Mutating a minibinder against a bacteriocin immunity protein

The starting design was a 79-residue minibinder that laid its first and fourth helices, along with a loop, against a mostly helical patch of a bacteriocin immunity protein from Lactococcus sp. S-13. All structures and binding outcomes here were computed, not measured.

Target sequence: MKEEFSMGIFSPSAANFNVGETALLEQLINLILNPETTKDERAALTTAKKALEQKTSVAKVVNDLLNELMLAAVGLKMSPEMKSFYSKLYNNRSALKALETGAAGSTLLFSLFG

Starting binder sequence: MRRRRLRRSIRTFRRAFDNIFNPGAPPPDLSDFDPDLLDASSDEEIAEVAAEYGDPQFVQFALDLKRVLRRERRRRRRQ

Predicted structure:
Amino acid sequence: MKEEFSMGIFSPSAANFNVGETALLEQLINLILNPETTKDERAALTTAKKALEQKTSVAKVVNDLLNELMLAAVGLKMSPEMKSFYSKLYNNRSALKALETGAAGSTLLFSLFG
Amino acid sequence: MRRRRLRRSIRTFRRAFDNIFNPGAPPPDLSDFDPDLLDASSDEEIAEVAAEYGDPQFVQFALDLKRVLRRERRRRRRQ
């Protein structure tokens, strides 16, 4: 079913995403499915996943996601997996913004999450 | 006076920052956390205090936190 490839839990490796975007989408799915992820965190991750699937720029998706997760991070509510994800994105947010979705940006995303 | 309370709150944020970015760092005691004071303090004042830690990334983290707290306050006004 074509619609299932673009919307569901299925692998995001469809032709519409580069390898870096695919790695980020798969990481988002893994965190959404992780039982240690809180309800508020899961909502923020789901919003980010939908935005990325609708081709919102990676820089905007990352910035919005980090803003939505920051209070959980400071409030000590993050699992180790979520902290690792948050720290990787936060440490690289300026580079992701500068590189956008080009080949260098895809390579950076893949190196972080692939 | 306010500067001393801000310095204590930013010390708590520094410890939270370390817990997030350094695996194995102990969780901070959040008892000195004052988000309203951070929200009320100027960017320049926050940056000066945060810069005492010698880490430009922490200065940016503190300023980002202020922005997030301001946005959260605006969201509450709609409810």
């Amino acid at each position: 079913m074509k619609e299932e490839f673009s919307m569901g839990i299925f692998s995001p490796s469809a032709a519409n995403f580069n390898v870096g975007e695919t790695a980020l989408l798969e990481q988002l799915i893994n965190l959404i499915l992780n039982p240690e992820t809180t309800k508020d965190e899961r909502a923020a991750l789901t919003t980010a996943k939908k935005a990325l699937e609708q081709k919102t720029s990676v820089a905007k998706v990352v910035n919005d996601l980090l803003n939505e997760l920051m209070l959980a991070a400071v409030g000590l509510k993050m699992s180790p997996e979520m902290k690792s994800f948050y720290s990787k994105l936060y440490n690289n947010r300026s580079a992701l913004k500068a590189l956008e979705t080009g080949a260098a940006g895809s390579t950076l995303l893949f190196s972080l999450f692939g | 006076m306010r500067r001393r309370r801000l310095r204590r709150s930013i010390r708590t944020f520094r410890r939270a920052f370390d817990n997030i970015f350094n695996p194995g760092a102990p969780p901070p005691d959040l008892s000195d956390f004052d988000p309203d004071l951070l929200d009320a303090s100027s960017d320049e004042e926050i940056a000066e205090v945060a810069a005492e830690y010698g880490d430009p990334q922490f200065v940016q983290f503190a300023l980002d936190l202020k922005r997030v707290l301001r946005r959260e306050r605006r969201r509450r006004r709609r409810q």

The binder's fourth helix covered the target's Met70, Leu71, Val74 and Tyr90, with salt bridges to the target's Glu68 and Arg93 on either side. Its first helix reached the target's Ala73 and Tyr86, and its loop rested on the target's Gly75 and Leu76. Each round mutated the template, meaning the best design so far.

The first round tried N19H, in the first helix, where Asn19 hydrogen-bonded to the target's Lys83. Modelled with the target, the variant seemed no different as a binder. Histidine kept that bond and added contact with the target's Leu76, apparently an even exchange. The template stayed.

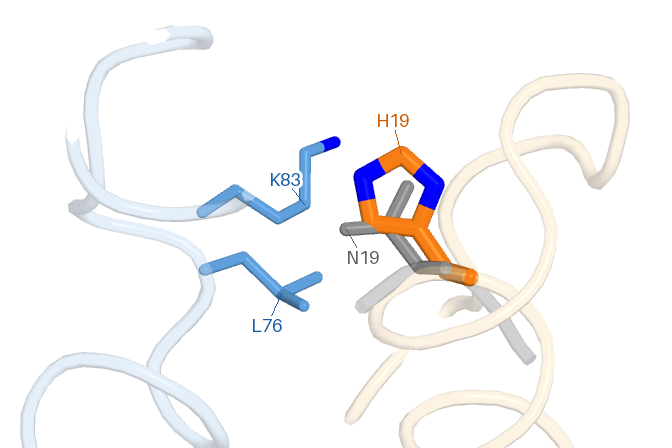
N19H beside the target's Leu76 and Lys83, with the old side chain gray, the new one orange and target residues blue. Dashes in these pictures mark polar contacts in a single prediction; a bond that most other predictions lack is treated as absent in the text.

L65V changed a fourth-helix leucine that lay against the target's Met70 and Val74. Predicted binding fell far below the template's. Valine reached Met70 but no longer Val74, suggesting that it was too short to fill this hydrophobic space.

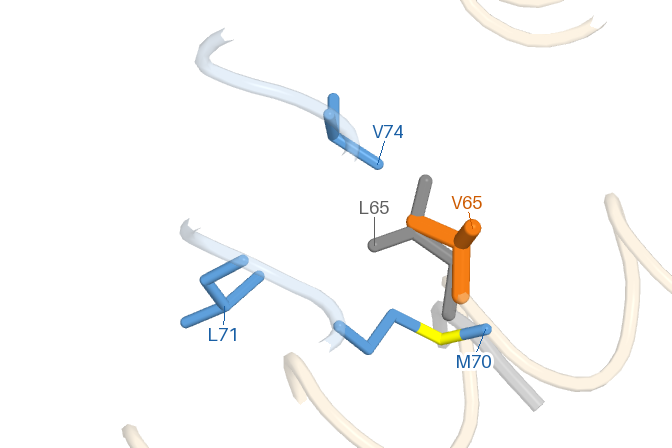
L65V with the target's Met70, Leu71 and Val74.

N19D replaced the partner of the target's Lys83, while Q60Y replaced a fourth-helix glutamine that grazed the target's Tyr90. Relative to the template, the pair was predicted to bind worse. Asp19 formed a salt bridge with Lys83 and met the target's Leu76, while Tyr60 only brushed the target's Tyr90 and Arg93. A salt bridge may not repay the cost of stripping water from its charges, though either mutation could have been responsible.

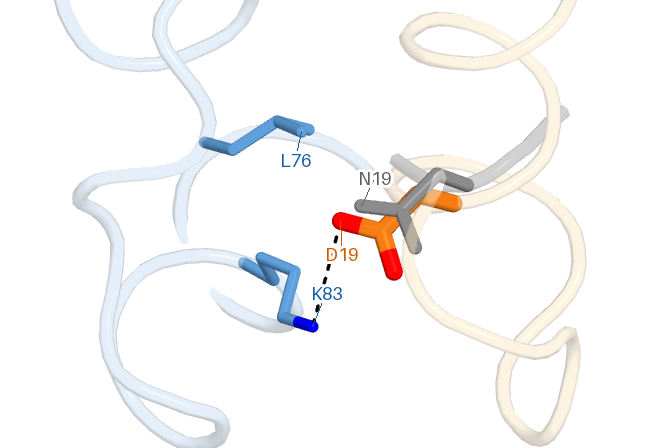
N19D with the target's Leu76 and Lys83.

Next came I20F, at a first-helix residue lying on the target's Ala73 and Tyr86, with Q60R at the interface's edge. The modelled grip loosened greatly. Phe20 kept those partners and added the target's Met78 and a backbone hydrogen bond to its Ser87, while Arg60 sat near the target's Arg93. Charge repulsion, the ring's bulk or both may have outweighed the added contacts.

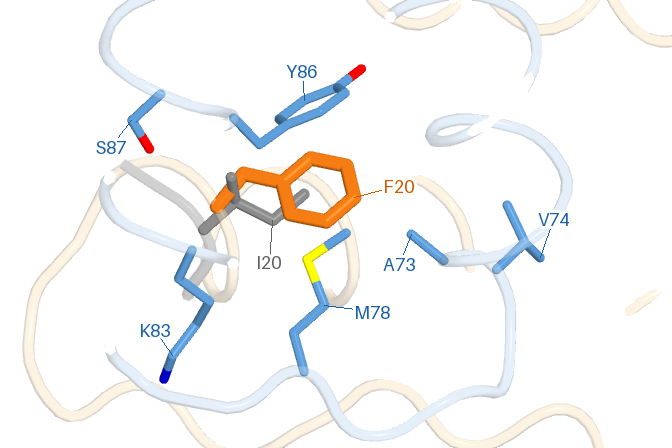
I20F among target residues including Ala73, Met78, Tyr86 and Ser87.

Q60V changed the same peripheral glutamine, and R71N removed a fourth-helix arginine that hydrogen-bonded to the target's Asn67 backbone and formed a salt bridge with its Glu68. The modelled variant seemed to bind about as well as the template, which was retained. Val60 hardly reached the target and Asn71 made no lasting contact, so the arginine's bonds appeared dispensable.

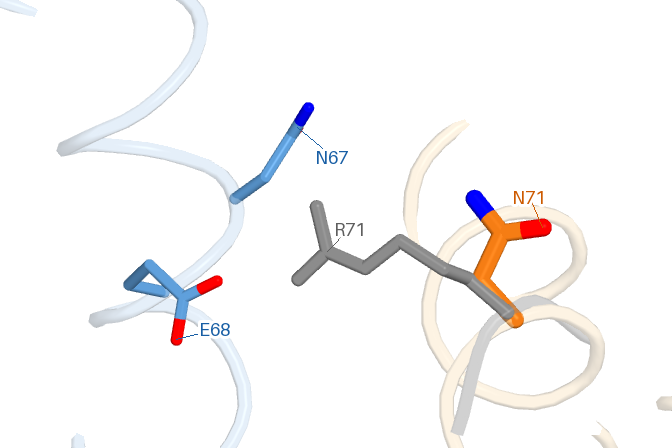
R71N with the target's Asn67 and Glu68.

P28M replaced a loop proline resting on the target's Leu76, and R71Y replaced that same arginine. Computed binding went down. Met28 lay against the target's Val74 instead, Tyr71 found no steady partner, and the binder's Arg75 lost its salt bridge to the target's Glu68. Since losing Arg71 had been tolerated, the altered loop or this further loss seemed the likelier cause.

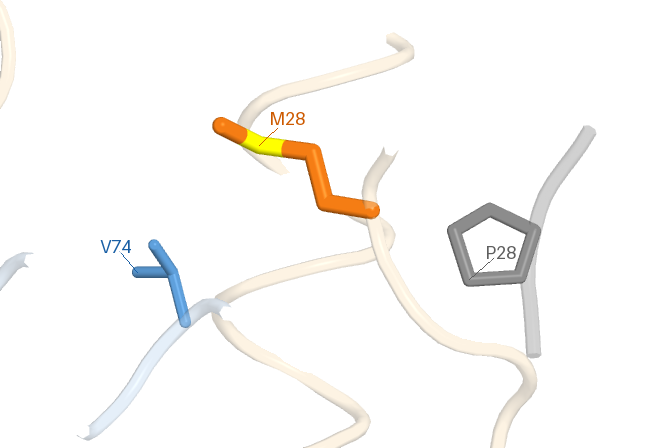
P28M near the target's Val74, with the old binder laid onto the new pose.

N19E and I20L changed the neighbours that held the target's Lys83 and its Ala73 and Tyr86, respectively. The variant was expected to bind worse than the template. Glu19 made a salt bridge to Lys83 and touched the target's Leu76, while Leu20 kept isoleucine's partners and added Lys83. These contacts did not explain the decline.

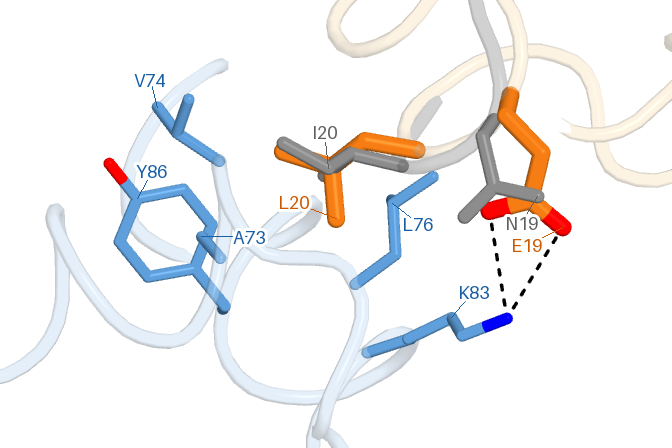
N19E and I20L with the target's Ala73, Val74, Leu76, Lys83 and Tyr86.

F61K altered a fourth-helix phenylalanine nestled among the target's Met70, Val74 and Tyr90, with a backbone hydrogen bond to the last. The predicted grip was much looser. The variant could not be placed reliably on the target, so its contacts were unknown. Putting a charge where a ring had covered hydrophobic surface probably disrupted the core of the interface.

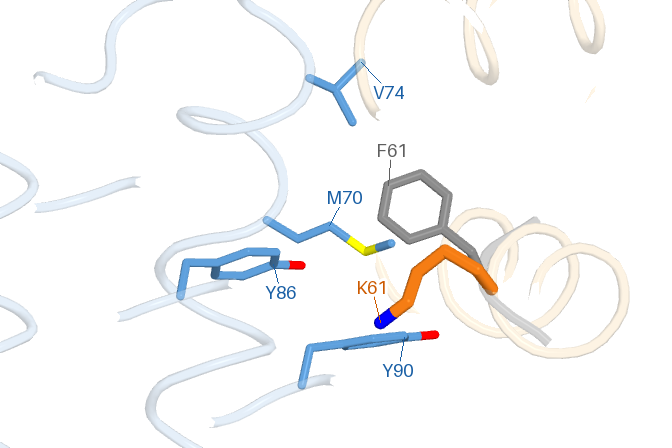
F61K laid onto the earlier design's pose, with the target's Met70, Val74, Tyr86 and Tyr90.

R71M, made alone, replaced the arginine bonded to the target's Asn67 and Glu68. In the model it seemed neither a stronger nor a weaker binder, and it was not kept. Methionine simply leaned on Asn67, again suggesting that this salt bridge contributed little.

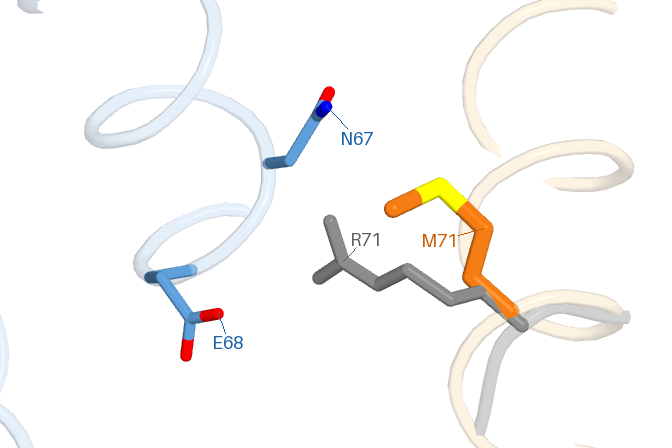
R71M with the target's Asn67 and Glu68.

P27K changed another loop proline that lay on the target's Leu76. Predicted binding went up, and the variant became the template. Lys27 kept that contact and hydrogen-bonded to the Leu76 backbone. Elsewhere, the binder's Phe13 took over from Ala16 on the target's Val74, while its Gln57 and Phe61 gained contact with the target's Tyr90 and Tyr86, respectively. Leu76 lies in a loop, where backbone groups are often free to bond, so the new bond and the resettling plausibly both helped.

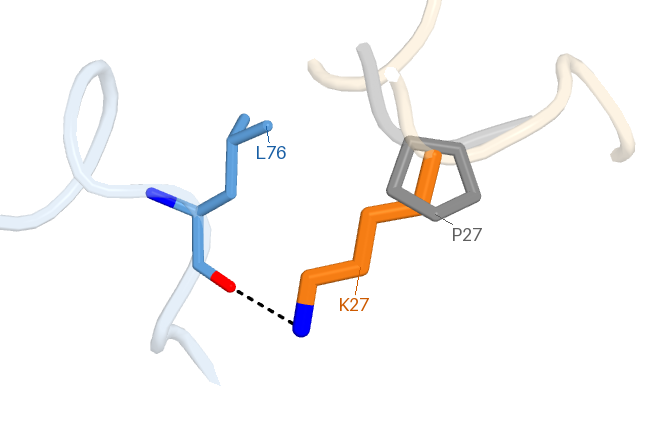
P27K with the target's Leu76.

N19H was then tried on this template, in which Asn19 touched the target's Leu76 as well as bonding to its Lys83. The variant was predicted to bind about the same and was set aside. Histidine kept the bond but lost the Leu76 contact, which therefore seemed to matter little at this position.

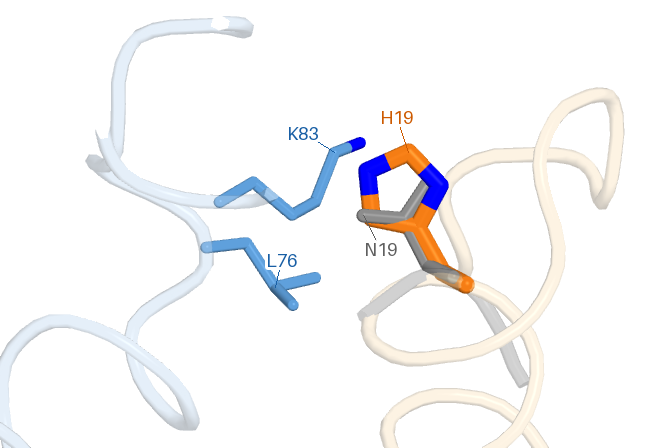
N19H in the Lys27 background, with the target's Leu76 and Lys83.

F33L changed a loop residue with no steady target contact, and L65Y changed the leucine on the target's Met70 and Val74. The computed grip tightened, and both mutations joined P27K in the template. Leu33 only skimmed Val74, whereas Tyr65 spanned the target's Met70, Leu71 and Val74; the binder's Ile20 lost a contact with Val74. Tyrosine's broader coverage was a plausible cause, although neither mutation was tested alone.

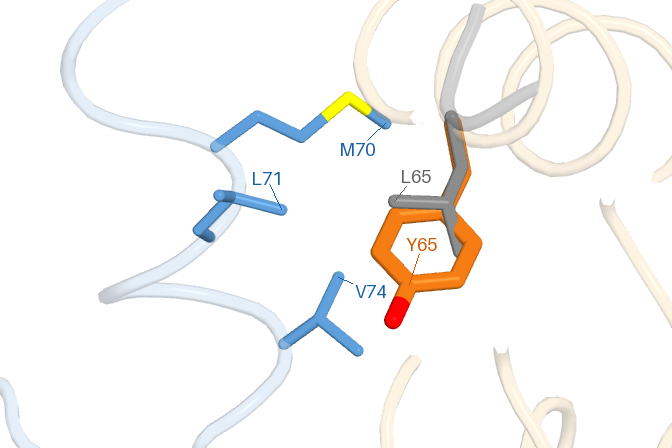
L65Y with the target's Met70, Leu71 and Val74.

L33V and Y65W revisited those positions, one skimming the target's Val74 and the other covering its hydrophobic patch. The modelled variant appeared to be a far weaker binder. Val33 made no steady contact, and Trp65 retained only Val74. The binder's Phe13 and Phe61 came off Val74 and its Asn19 left the target's Leu76, though Ile20 gained the target's Met78 and Ser87. Tryptophan may have been too bulky to fit without displacing its neighbours, but L33V could have contributed.

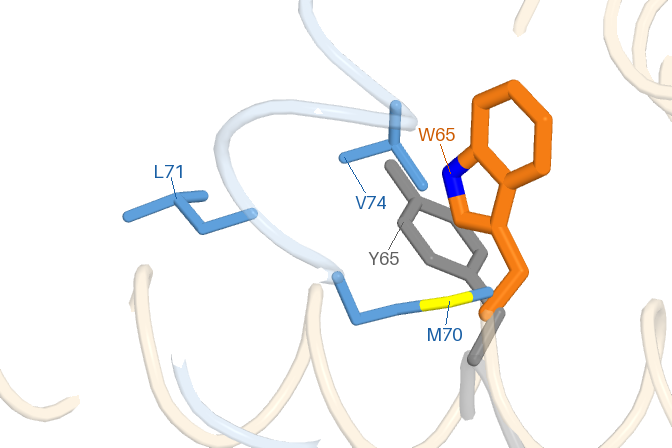
Y65W with the target's Met70, Leu71 and Val74.

Q57Y replaced a fourth-helix glutamine hydrogen-bonded to the target's Asn91. Predicted binding was flat, and the template stood. Tyr57 had no stable partner, and the binder's Tyr65 slipped off the target's Leu71, suggesting that neither lost contact was essential.

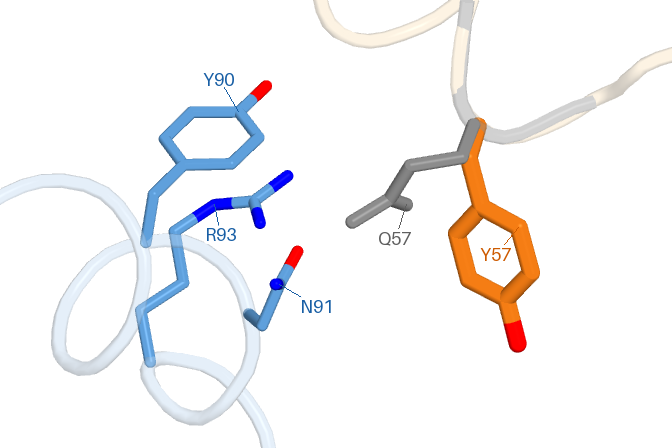
Q57Y with the target's Tyr90, Asn91 and Arg93.

F61M replaced the ring lying among the target's Met70, Val74, Tyr86 and Tyr90. With it, D64N replaced a fourth-helix aspartate that touched Met70, hydrogen-bonded to Tyr90 and formed a salt bridge with the target's Arg93. Relative to the template, the pair was predicted to bind far worse. Met61 merely grazed Met70 and Tyr90, and Asn64 bonded to the target's Asn67 instead. The binder's Ala16 and Phe17 gained contacts, but its Lys27 and Gln57 lost their hydrogen bonds. Losing the ring, the charge or both probably undid the fit around Tyr90.

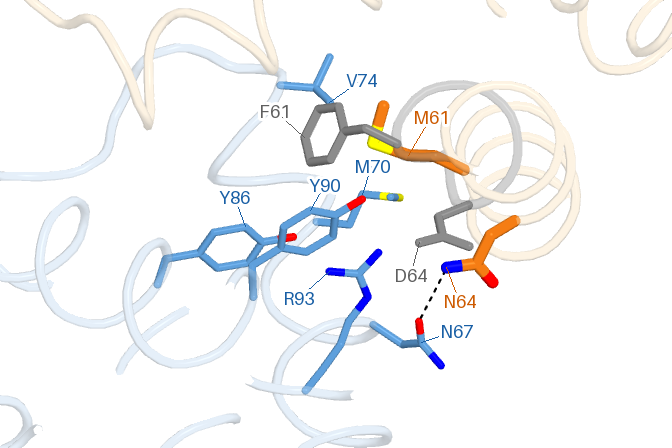
F61M and D64N with target residues including Asn67, Met70, Tyr90 and Arg93.

Q57I removed the glutamine bonded to the target's Asn91, and D64G removed the aspartate that held its Tyr90 and Arg93. The modelled grip loosened. Ile57 and Gly64 made only glancing contact with the target's Tyr90 and Met70, respectively, and the binder's Lys27 again lost its hydrogen bond, although Ile20 gained contacts. Because position 57 had tolerated a change, D64G was the likelier cause, as glycine both lacks aspartate's polar side chain and tends to destabilize helices.

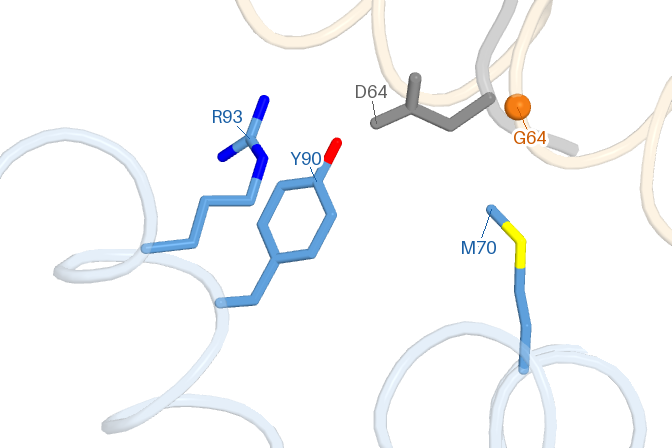
D64G with the target's Met70, Tyr90 and Arg93.

F13Y added a hydroxyl to a first-helix ring resting on the target's Val74. In the model, the variant seemed a weaker binder. Tyr13 still met Val74, but the binder's Ala16, Phe61 and Arg71 lost packing against the target's Leu76, Tyr86 and Asn67, respectively. Accommodating the polar group may have shifted the binder.

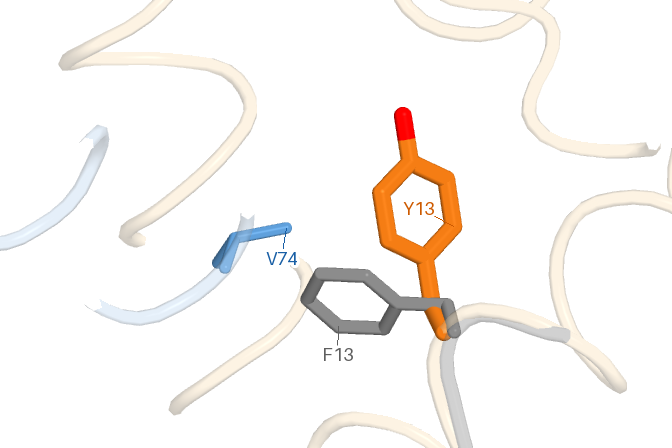
F13Y with the target's Val74.

The best design overall carried P27K, F33L and L65Y. It was predicted to bind far better than the starting design, and its interface was modelled with confidence.

Final binder sequence: MRRRRLRRSIRTFRRAFDNIFNPGAPKPDLSDLDPDLLDASSDEEIAEVAAEYGDPQFVQFALDYKRVLRRERRRRRRQ

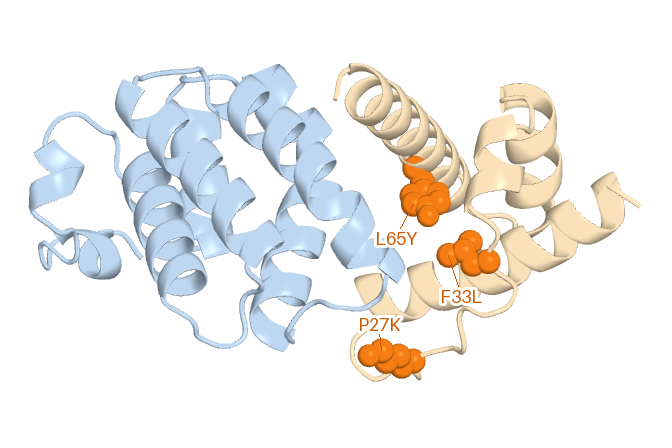
The final complex, with the target pale blue, the binder pale orange and the side chains that differ from the start as orange spheres.

Taken together, the predictions favored close hydrophobic coverage of the target's Met70, Leu71, Val74 and Tyr90. On the binder, that meant phenylalanine at 61, phenylalanine over tyrosine at 13, and tyrosine at 65 together with leucine at 33. Around this core they favored Asp64, facing the target's Tyr90 and Arg93, and Lys27, bonded to the backbone of its Leu76. The binder's Ile20 and Pro28 seemed best retained, though they, like Asp64, were changed only alongside other positions.

Binder positions 57 and 71 tolerated losing their polar bonds, and 19 accepted histidine. The predictions argued against lysine at 61 and a side chain as short as valine at 65. Less certainly, because these came in pairs, they also argued against tryptophan at 65, an acidic residue at 19, and a positive charge at 60 beside the target's Arg93.